A nanobody against a bacterial GCN5-related N-acetyltransferase

The target acetyltransferase: MSIEYSTTRPVSGPQLADVFRRSGIRRPVDDLARMERMAHAADLMVTAWDGERLVGVARSLTDFCFCCYLSDLAVDRAYQRQGIGKRLVEMTREALSDEVMLLLLAAPTAMSYYPHIGFDKADNAWRIPRKR

The starting nanobody: EVQLQESGGGLVQAGGSLRLSCAASGSSSDILRMGWYRQAPGKQREVVAVIKANGSITYVDSVKGRFTISRDNAKNTVYLQMNSLKPEDTAVYYCNVIVAGSPRGGEWGKGTLVTVSS

Predicted structure:
């Protein structure tokens, strides 16, 4: 099947929750009000579609002029290992000007992928974990 | 390269209305965000209203309830309906668009003057 990508196609909270659930990413998928707020608050959403089915998403927060945090990268398990995740990241990078730093936190199993597509490892991150 | 054409500015008495338009042309790239900003004499440019590709809208507090931003995706045009205008709304109003893949991230219009007389 042909996978279609978009930087503008709208995503609802239930659609976002569904692709998150089907991808295995740990997000609050049962809190639909929170999922809707997350979809609404995103500044840049790069999406992958199989017809009307959302199968992948890269959800980012950015000012478009200095920084961009790629908060969620999720691909439906049935569609993984087909290059969709890589394409979503590439399109996120391509949507941003060269004035913008793209930042993410990699899952341990993905540490080897990001250098191949141009990321430098950052050693200076500090965080306060979410309580819920 | 995106080209922006603003229109709709002018002189209006307090309490009146104006509608600004900004048409974006000349780009095959997606428009990720459109917005209106303004700059009054002697002040820094400030945001008025922004509409994102996902349809979410943000207004500066001073215009909430009076101004309405909207977009026509088929025409790549953004509008600002300005009602109940006040003298403090006097400014040059600028259209801004964020275009995917642009080296500068986005483009600015040349501005359209809105003057609100008391």
């Amino acid at each position: 099947m042909s996978i279609e990508y978009s930087t503008t196609r709208p995503v609802s909270g239930p659609q976002l929750a569904d692709v998150f659930r089907r991808s295995g990413i740990r997000r609050p998928v049962d809190d639909l009000a929170r999922m809707e707020r997350m979809a609404h608050a995103a500044d840049l959403m790069v999406t992958a579609w199989d017809g009307e089915r959302l199968v992948g998403v890269a959800r980012s927060l950015t000012d478009f002029c200095f920084c961009c945090y790629l908060s969620d990268l999720a691909v439906d398990r049935a569609y993984q290992r087909q290059g969709i995740g890589k394409r979503l990241v590439e399109m996120t990078r391509e949507a941003l000007s060269d004035e913008v730093m793209l930042l993410l936190l990699a899952a341990p199993t993905a540490m080897s992928y990001y250098p191949h597509i141009g990321f430098d490892k950052a050693d200076n991150a500090w965080r306060i974990p979410r309580k819920r | 390269e995106v080209q922006l054409q603003e229109s709709g500015g002018g002189l209006v008495q307090a309490g009146g209305s104006l509608r600004l338009s900004c048409a974006a042309s000349g780009s095959s790239s997606d428009i990720l965000r459109m917005g209106w900003y303004r700059q009054a004499p002697g002040k820094q440019r400030e945001v008025v209203a922004v509409i994102k590709a996902n349809g979410s809208i943000t207004y500066v507090d001073s215009v909430k309830g009076r101004f309405t931003i909207s977009r026509d995706n088929a025409k790549n045009t953004v509008y600002l309906q300005m009602n109940s205008l006040k003298p403090e709304d006097t400014a040059v109003y600028y259209c801004n668009v964020i275009v995917a893949g642009s080296p500068r991230g986005g483009e600015w219009g040349k501005g359209t003057l809105v003057t609100v007389s008391s």

The site joins the target's T7–S12 loop, a helix-to-strand segment spanning E36–M45, the loop bearing F64, and a helix end around A95. The binder's CDR1 and CDR2 meet the first two regions, CDR1 and CDR3 share F64, and CDR3 reaches A95. Residues are numbered sequentially along each chain, not by an antibody scheme. Every structure and every effect on binding described here is computed, not measured.

The first step is R33→K/N54→R/S56→R/R104→N, with which the binder is predicted to bind much less tightly. No reliable pose emerges. In the starting design, N54 hydrogen-bonds to the backbone of target A39, H40 and A42, and S56 rests against target H40, while R33 and R104 only graze the surface. Long, charged arginines may fit poorly where small polar residues sat, though the four edits cannot be separated.

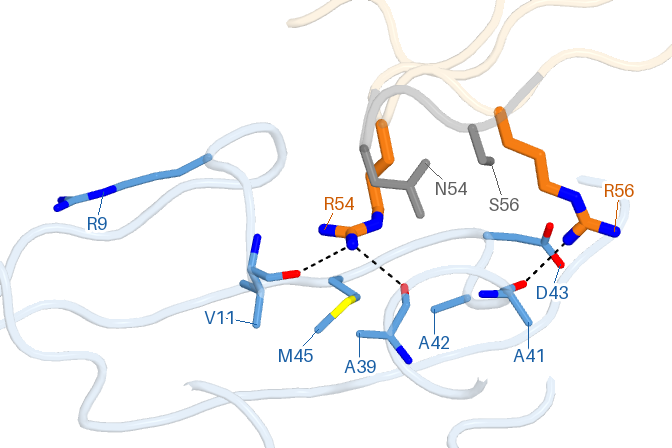
N54→R and S56→R near target A39, A42 and D43, with old side chains gray, new ones orange and target residues blue. Each close-up shows one of several predicted models, with close polar atoms joined by dashes; some don't hold up in repeat predictions, and the text doesn't count them.

The binder bearing K52→H/A53→N is expected to engage the target far more weakly than the incumbent, still the starting design, and its placement is uncertain. K52 forms a salt bridge with target D43 and hydrogen-bonds to the backbone of A41 and A42. Shorter and mostly neutral, histidine probably cannot do the same, and asparagine may crowd target T8, where A53 sits.

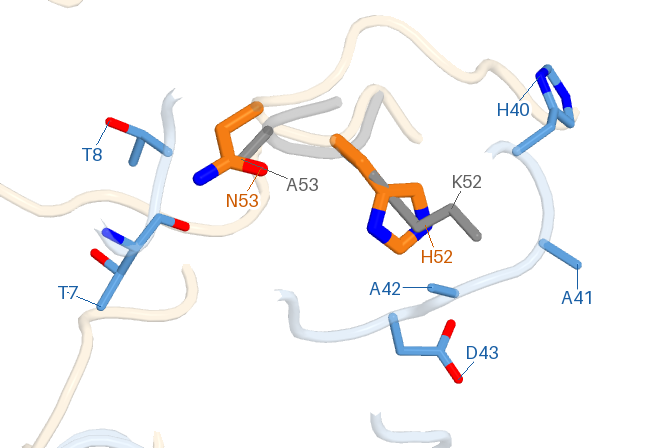
K52→H and A53→N, laid onto the earlier pose, beside target T8, A42 and D43.

With D30→N/A53→V, the modelled hold is much looser and no pose is convincing. D30 hydrogen-bonds to target T7, and both original residues lie against target T8. Asparagine keeps the shape but loses the charge, while valine adds branching; either could upset a close fit.

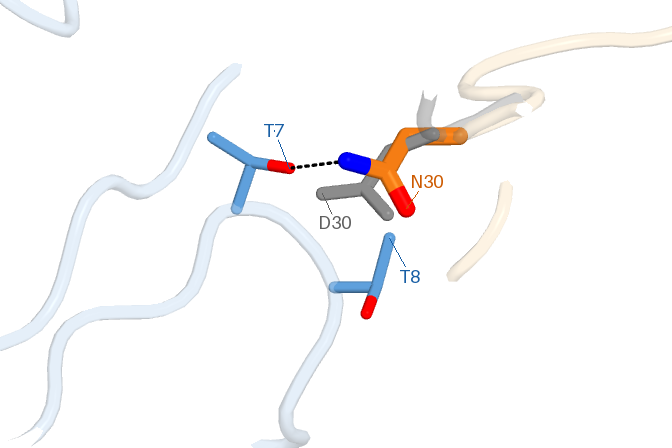
D30→N beside target T7 and T8.

With G101→F/R104→H, the binder is predicted to bind less tightly, again without a dependable pose. G101 makes backbone-to-backbone hydrogen bonds with target E94 and A95. Such a close approach may need glycine's flexibility and lack of a side chain, whereas R104 has little contact to lose.

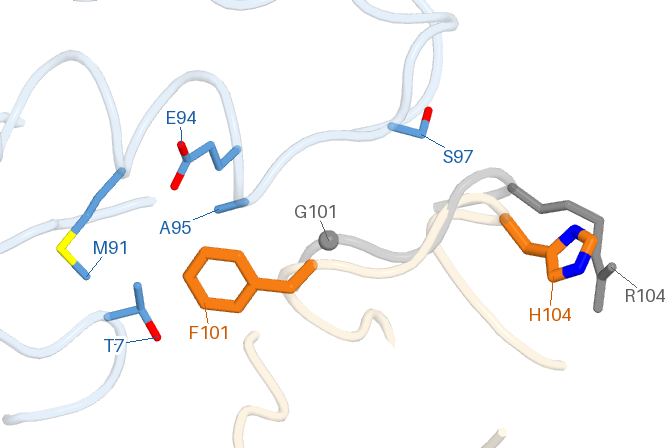
G101→F and R104→H with target E94, A95 and S97.

The binder bearing I31→T/L32→I is computed to engage less tightly than the incumbent, and its position is unresolved. I31 only brushes target T8, but L32 nestles against target L44 and F64. Isoleucine is similarly hydrophobic but branches nearer the backbone, so shape may matter here.

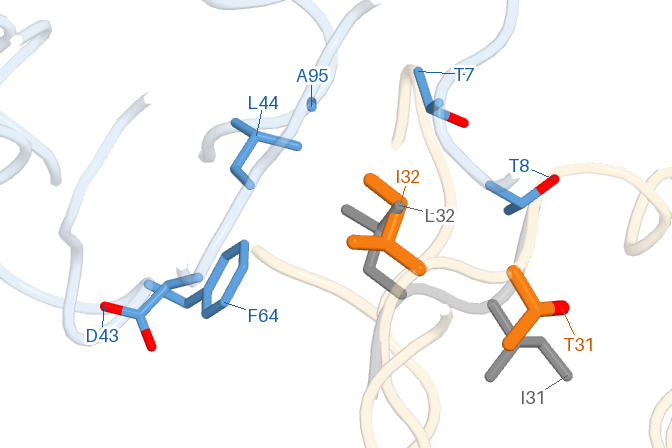
L32→I and I31→T near target T8, L44 and F64.

With S56→P/I98→V/S102→F/R104→H, the binder holds the target more firmly in the model and becomes the incumbent. P56 still lies on target H40 and V98 on target F64, while F102 and H104 remain peripheral. The unedited N54 gives up backbone hydrogen bonds to target A39 and H40 and gains one to R9. Proline may reshape CDR2, but the contacts single out no edit. R104→H is tolerated here, which casts suspicion on G101→F in the earlier pair.

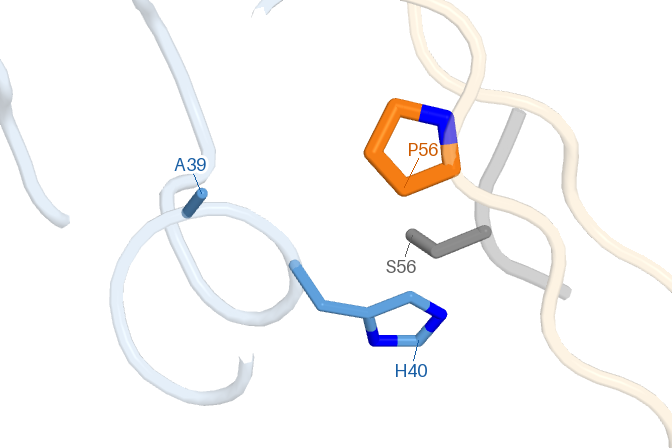
S56→P beside target A39 and H40.

With K52→N/N54→A/F102→T/P103→Q, predicted binding is much weaker and no credible pose remains. Asparagine cannot replace the salt bridge from K52 to target D43, and alanine lacks the amide of N54, which in the incumbent bonds to the backbone of target T7, R9 and M45. These losses seem likelier causes than the edits at 102 and 103, which scarcely meet the target.

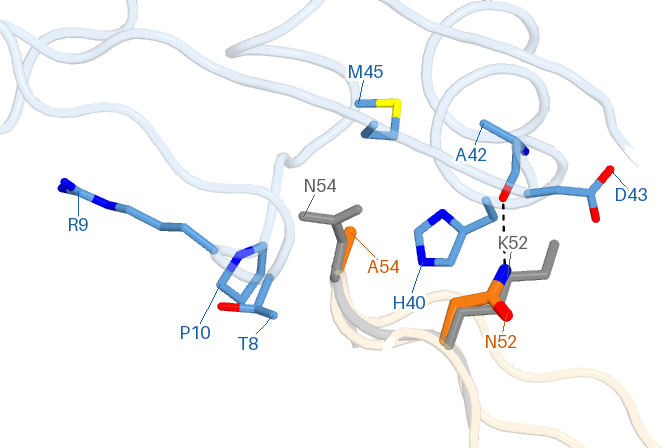
N54→A and K52→N among target R9, A42, D43 and M45.

The binder bearing D30→E/G101→E is expected to engage far less tightly than the incumbent, and cannot be placed with confidence. An extra methylene at 30 may misalign the hydrogen bond to target T7. Glutamate at 101 brings bulk to the backbone contact with target A95, and negative charge near target E94.

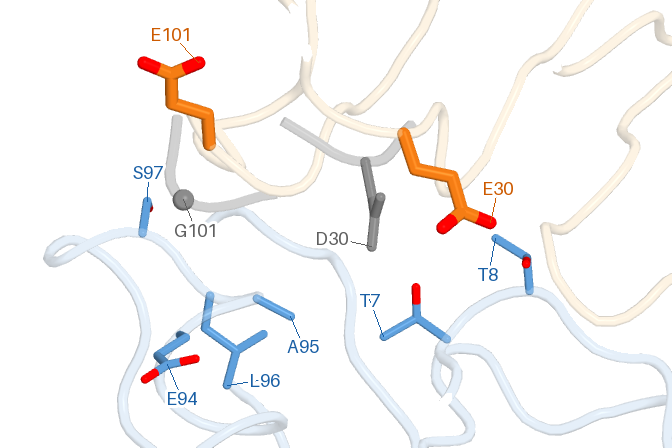
D30→E and G101→E, laid onto the earlier pose, near target T7, E94 and A95.

With K52→F/H104→N, the computed hold is much weaker and the pose indeterminate. H104 only skims target C65 and E99, so the likelier cost is at 52. A phenyl ring can neither pair with target D43 nor donate hydrogen bonds to the backbone of H40, A41 and A42.

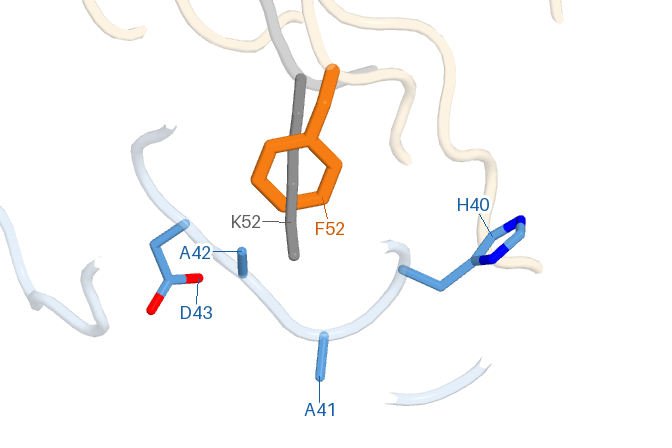
K52→F beside target H40, A41, A42 and D43.

With F102→L/P103→I, the binder is predicted to bind less tightly. The old residues graze target S97, with P103 also near E99, and the new ones make no lasting contact. Such faint contacts hardly explain the drop, although losing proline may loosen CDR3.

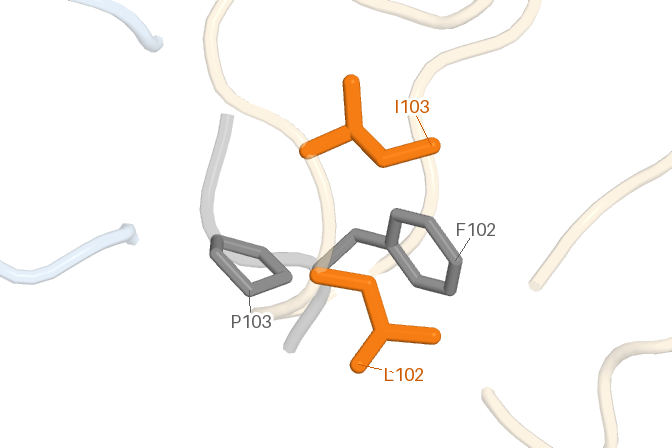
P103→I and F102→L, with the old binder laid onto the new pose and no target residue close enough to draw.

The binder bearing S29→K/V98→I engages the target more tightly than the incumbent in the prediction, and replaces it. Position 29 has no stable contact before or after, and the restored I98 rests on target F64 as valine did. Its extra methyl group may fill the space better, but a contribution from lysine cannot be excluded.

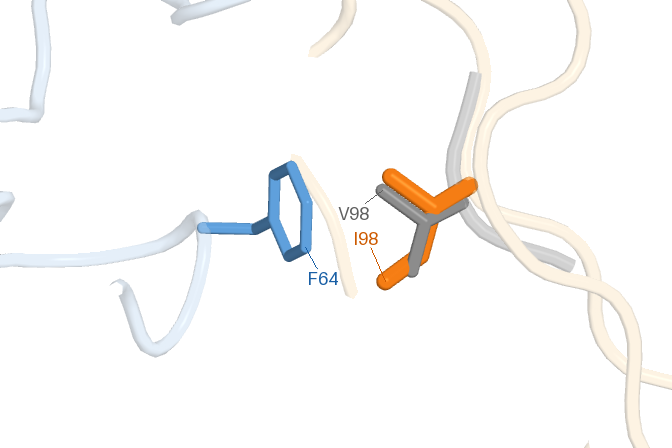
V98→I beside target F64.

With K52→G/I98→E, the modelled hold is far looser, with no trustworthy pose. Glycine removes the side chain that reaches target D43 and the neighboring backbone, while glutamate sets a charge where isoleucine covered target F64. Either could be costly.

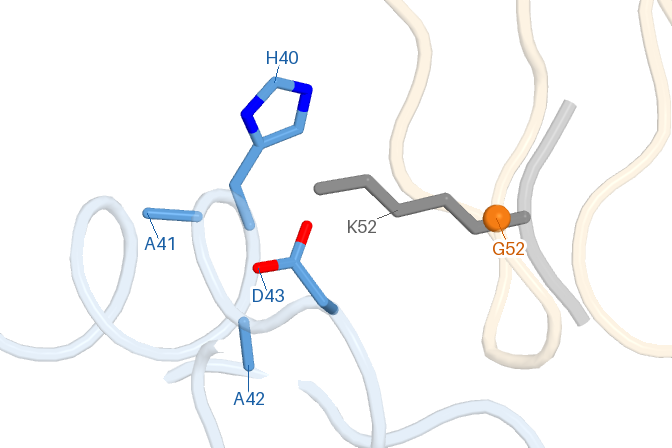
K52→G beside target A41, A42 and D43.

With I31→E/L32→Y, the binder is expected to bind much less tightly, and its pose is unsettled. I31 makes no persistent contact, but L32 fits among target L44, F64 and A95. Tyrosine may be too large and polar for this patch, though glutamate could also disturb CDR1.

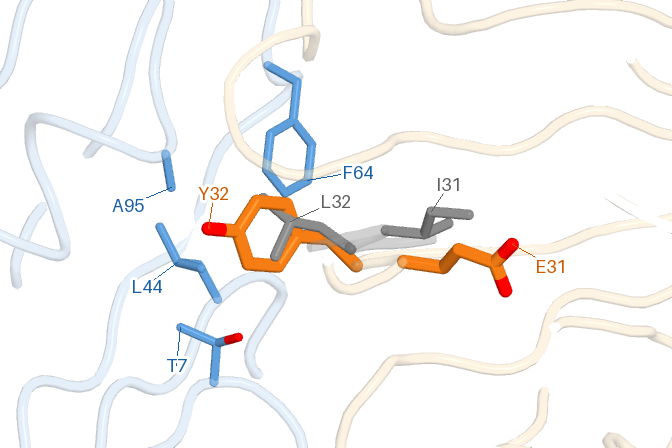
L32→Y and I31→E near target L44, F64 and A95.

The binder bearing D30→R/I98→V is computed to engage far less tightly than the incumbent. R30 loses the hydrogen bond to target T7 and merely brushes T7 and T8, while V98 stays on target F64. New contacts from N54 to target T8 and from the I57 backbone to target H40 do not compensate. Since valine served in an earlier incumbent, losing the aspartate is the likelier main cause.

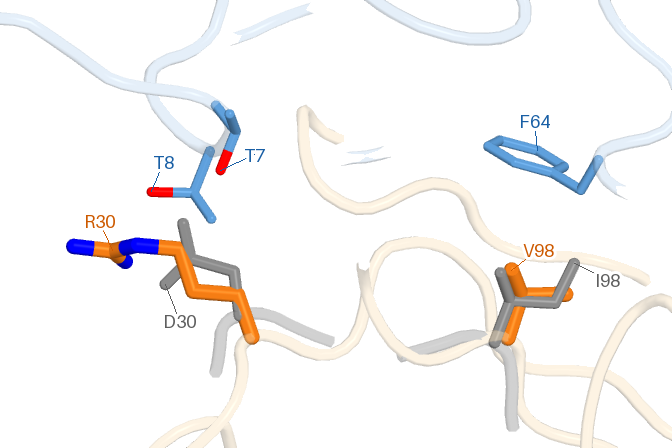
D30→R and I98→V with target T7, T8 and F64.

With N54→Q/P56→Y, the predicted hold is firmer, and this design becomes the incumbent. N54 had been left simply resting on target M45. The longer Q54 hydrogen-bonds to the backbone of target T7 and M45 and lies against T8, P10 and M45. Where proline met only target H40, Y56 covers A39 and H40 and hydrogen-bonds to E36 and the V11 backbone. D30 also regains contact with target T8. Both new side chains plausibly help by combining reach with uncharged polar tips.

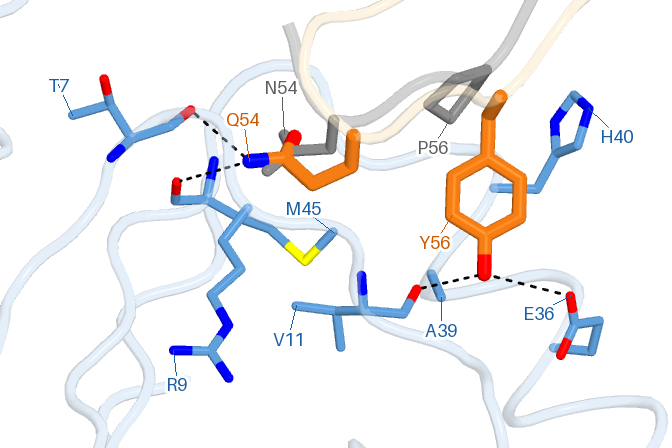
N54→Q and P56→Y among target T7, V11, E36, H40 and M45.

With Q54→R/Y56→R/P103→R/H104→N, the binder is predicted to bind much less tightly and finds no reliable pose. The edits replace the amide and ring that span the target's T7–V11 and E36–M45 segments, along with H104, which now hydrogen-bonds to target E99. P103 has only glancing contacts. As in the first step, arginines at 54 and 56 accompany the drop, perhaps through bulk and charge near target R9, but their share is not isolated.

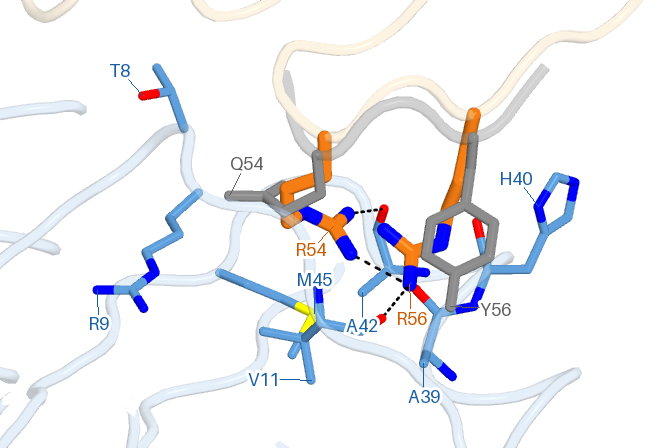
Q54→R and Y56→R near target R9, V11, H40 and M45.

The best design overall is the incumbent established by N54→Q/P56→Y, carrying S29→K/N54→Q/S56→Y/S102→F/R104→H relative to the start. It is predicted to bind much more tightly than the starting nanobody, although its modelled interface is only moderately certain.

Its sequence: EVQLQESGGGLVQAGGSLRLSCAASGSSKDILRMGWYRQAPGKQREVVAVIKAQGYITYVDSVKGRFTISRDNAKNTVYLQMNSLKPEDTAVYYCNVIVAGFPHGGEWGKGTLVTVSS

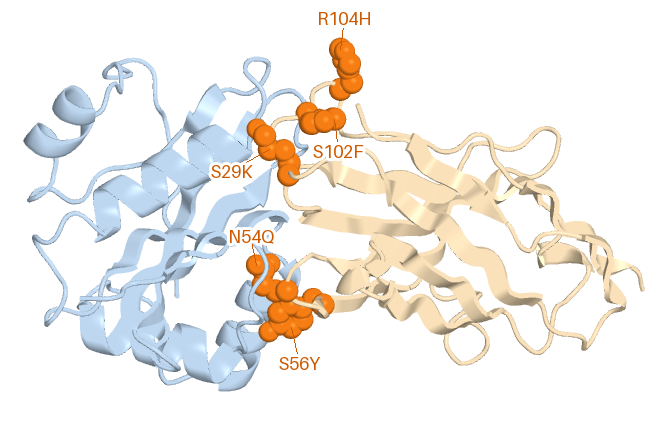
The whole final complex, with the target pale blue, the binder pale orange and side chains that differ from the start as orange spheres.

For this target, the predictions favor a binder whose CDR2 supplies much of the polar recognition: lysine at 52 for target D43 and the adjacent backbone, glutamine at 54 between target T7 and M45, and tyrosine at 56 lying over target H40 and reaching E36. They also favor aspartate at 30 for target T7, a small alanine at 53 against T8, and leucine at 32 with isoleucine at 98 around the target's hydrophobic F64. In CDR3, glycine at 101 allows backbone contact with target A95, and histidine at 104 can bond to target E99.

They disfavor replacing K52 or D30, reshaping L32, adding bulk at 53 or 101, placing charge at 98, and pairing arginines at 54 and 56. Because every step combines edits, these preferences are inferences about individual positions, best supported where different substitutions repeatedly fare alike, as at 30 and 52.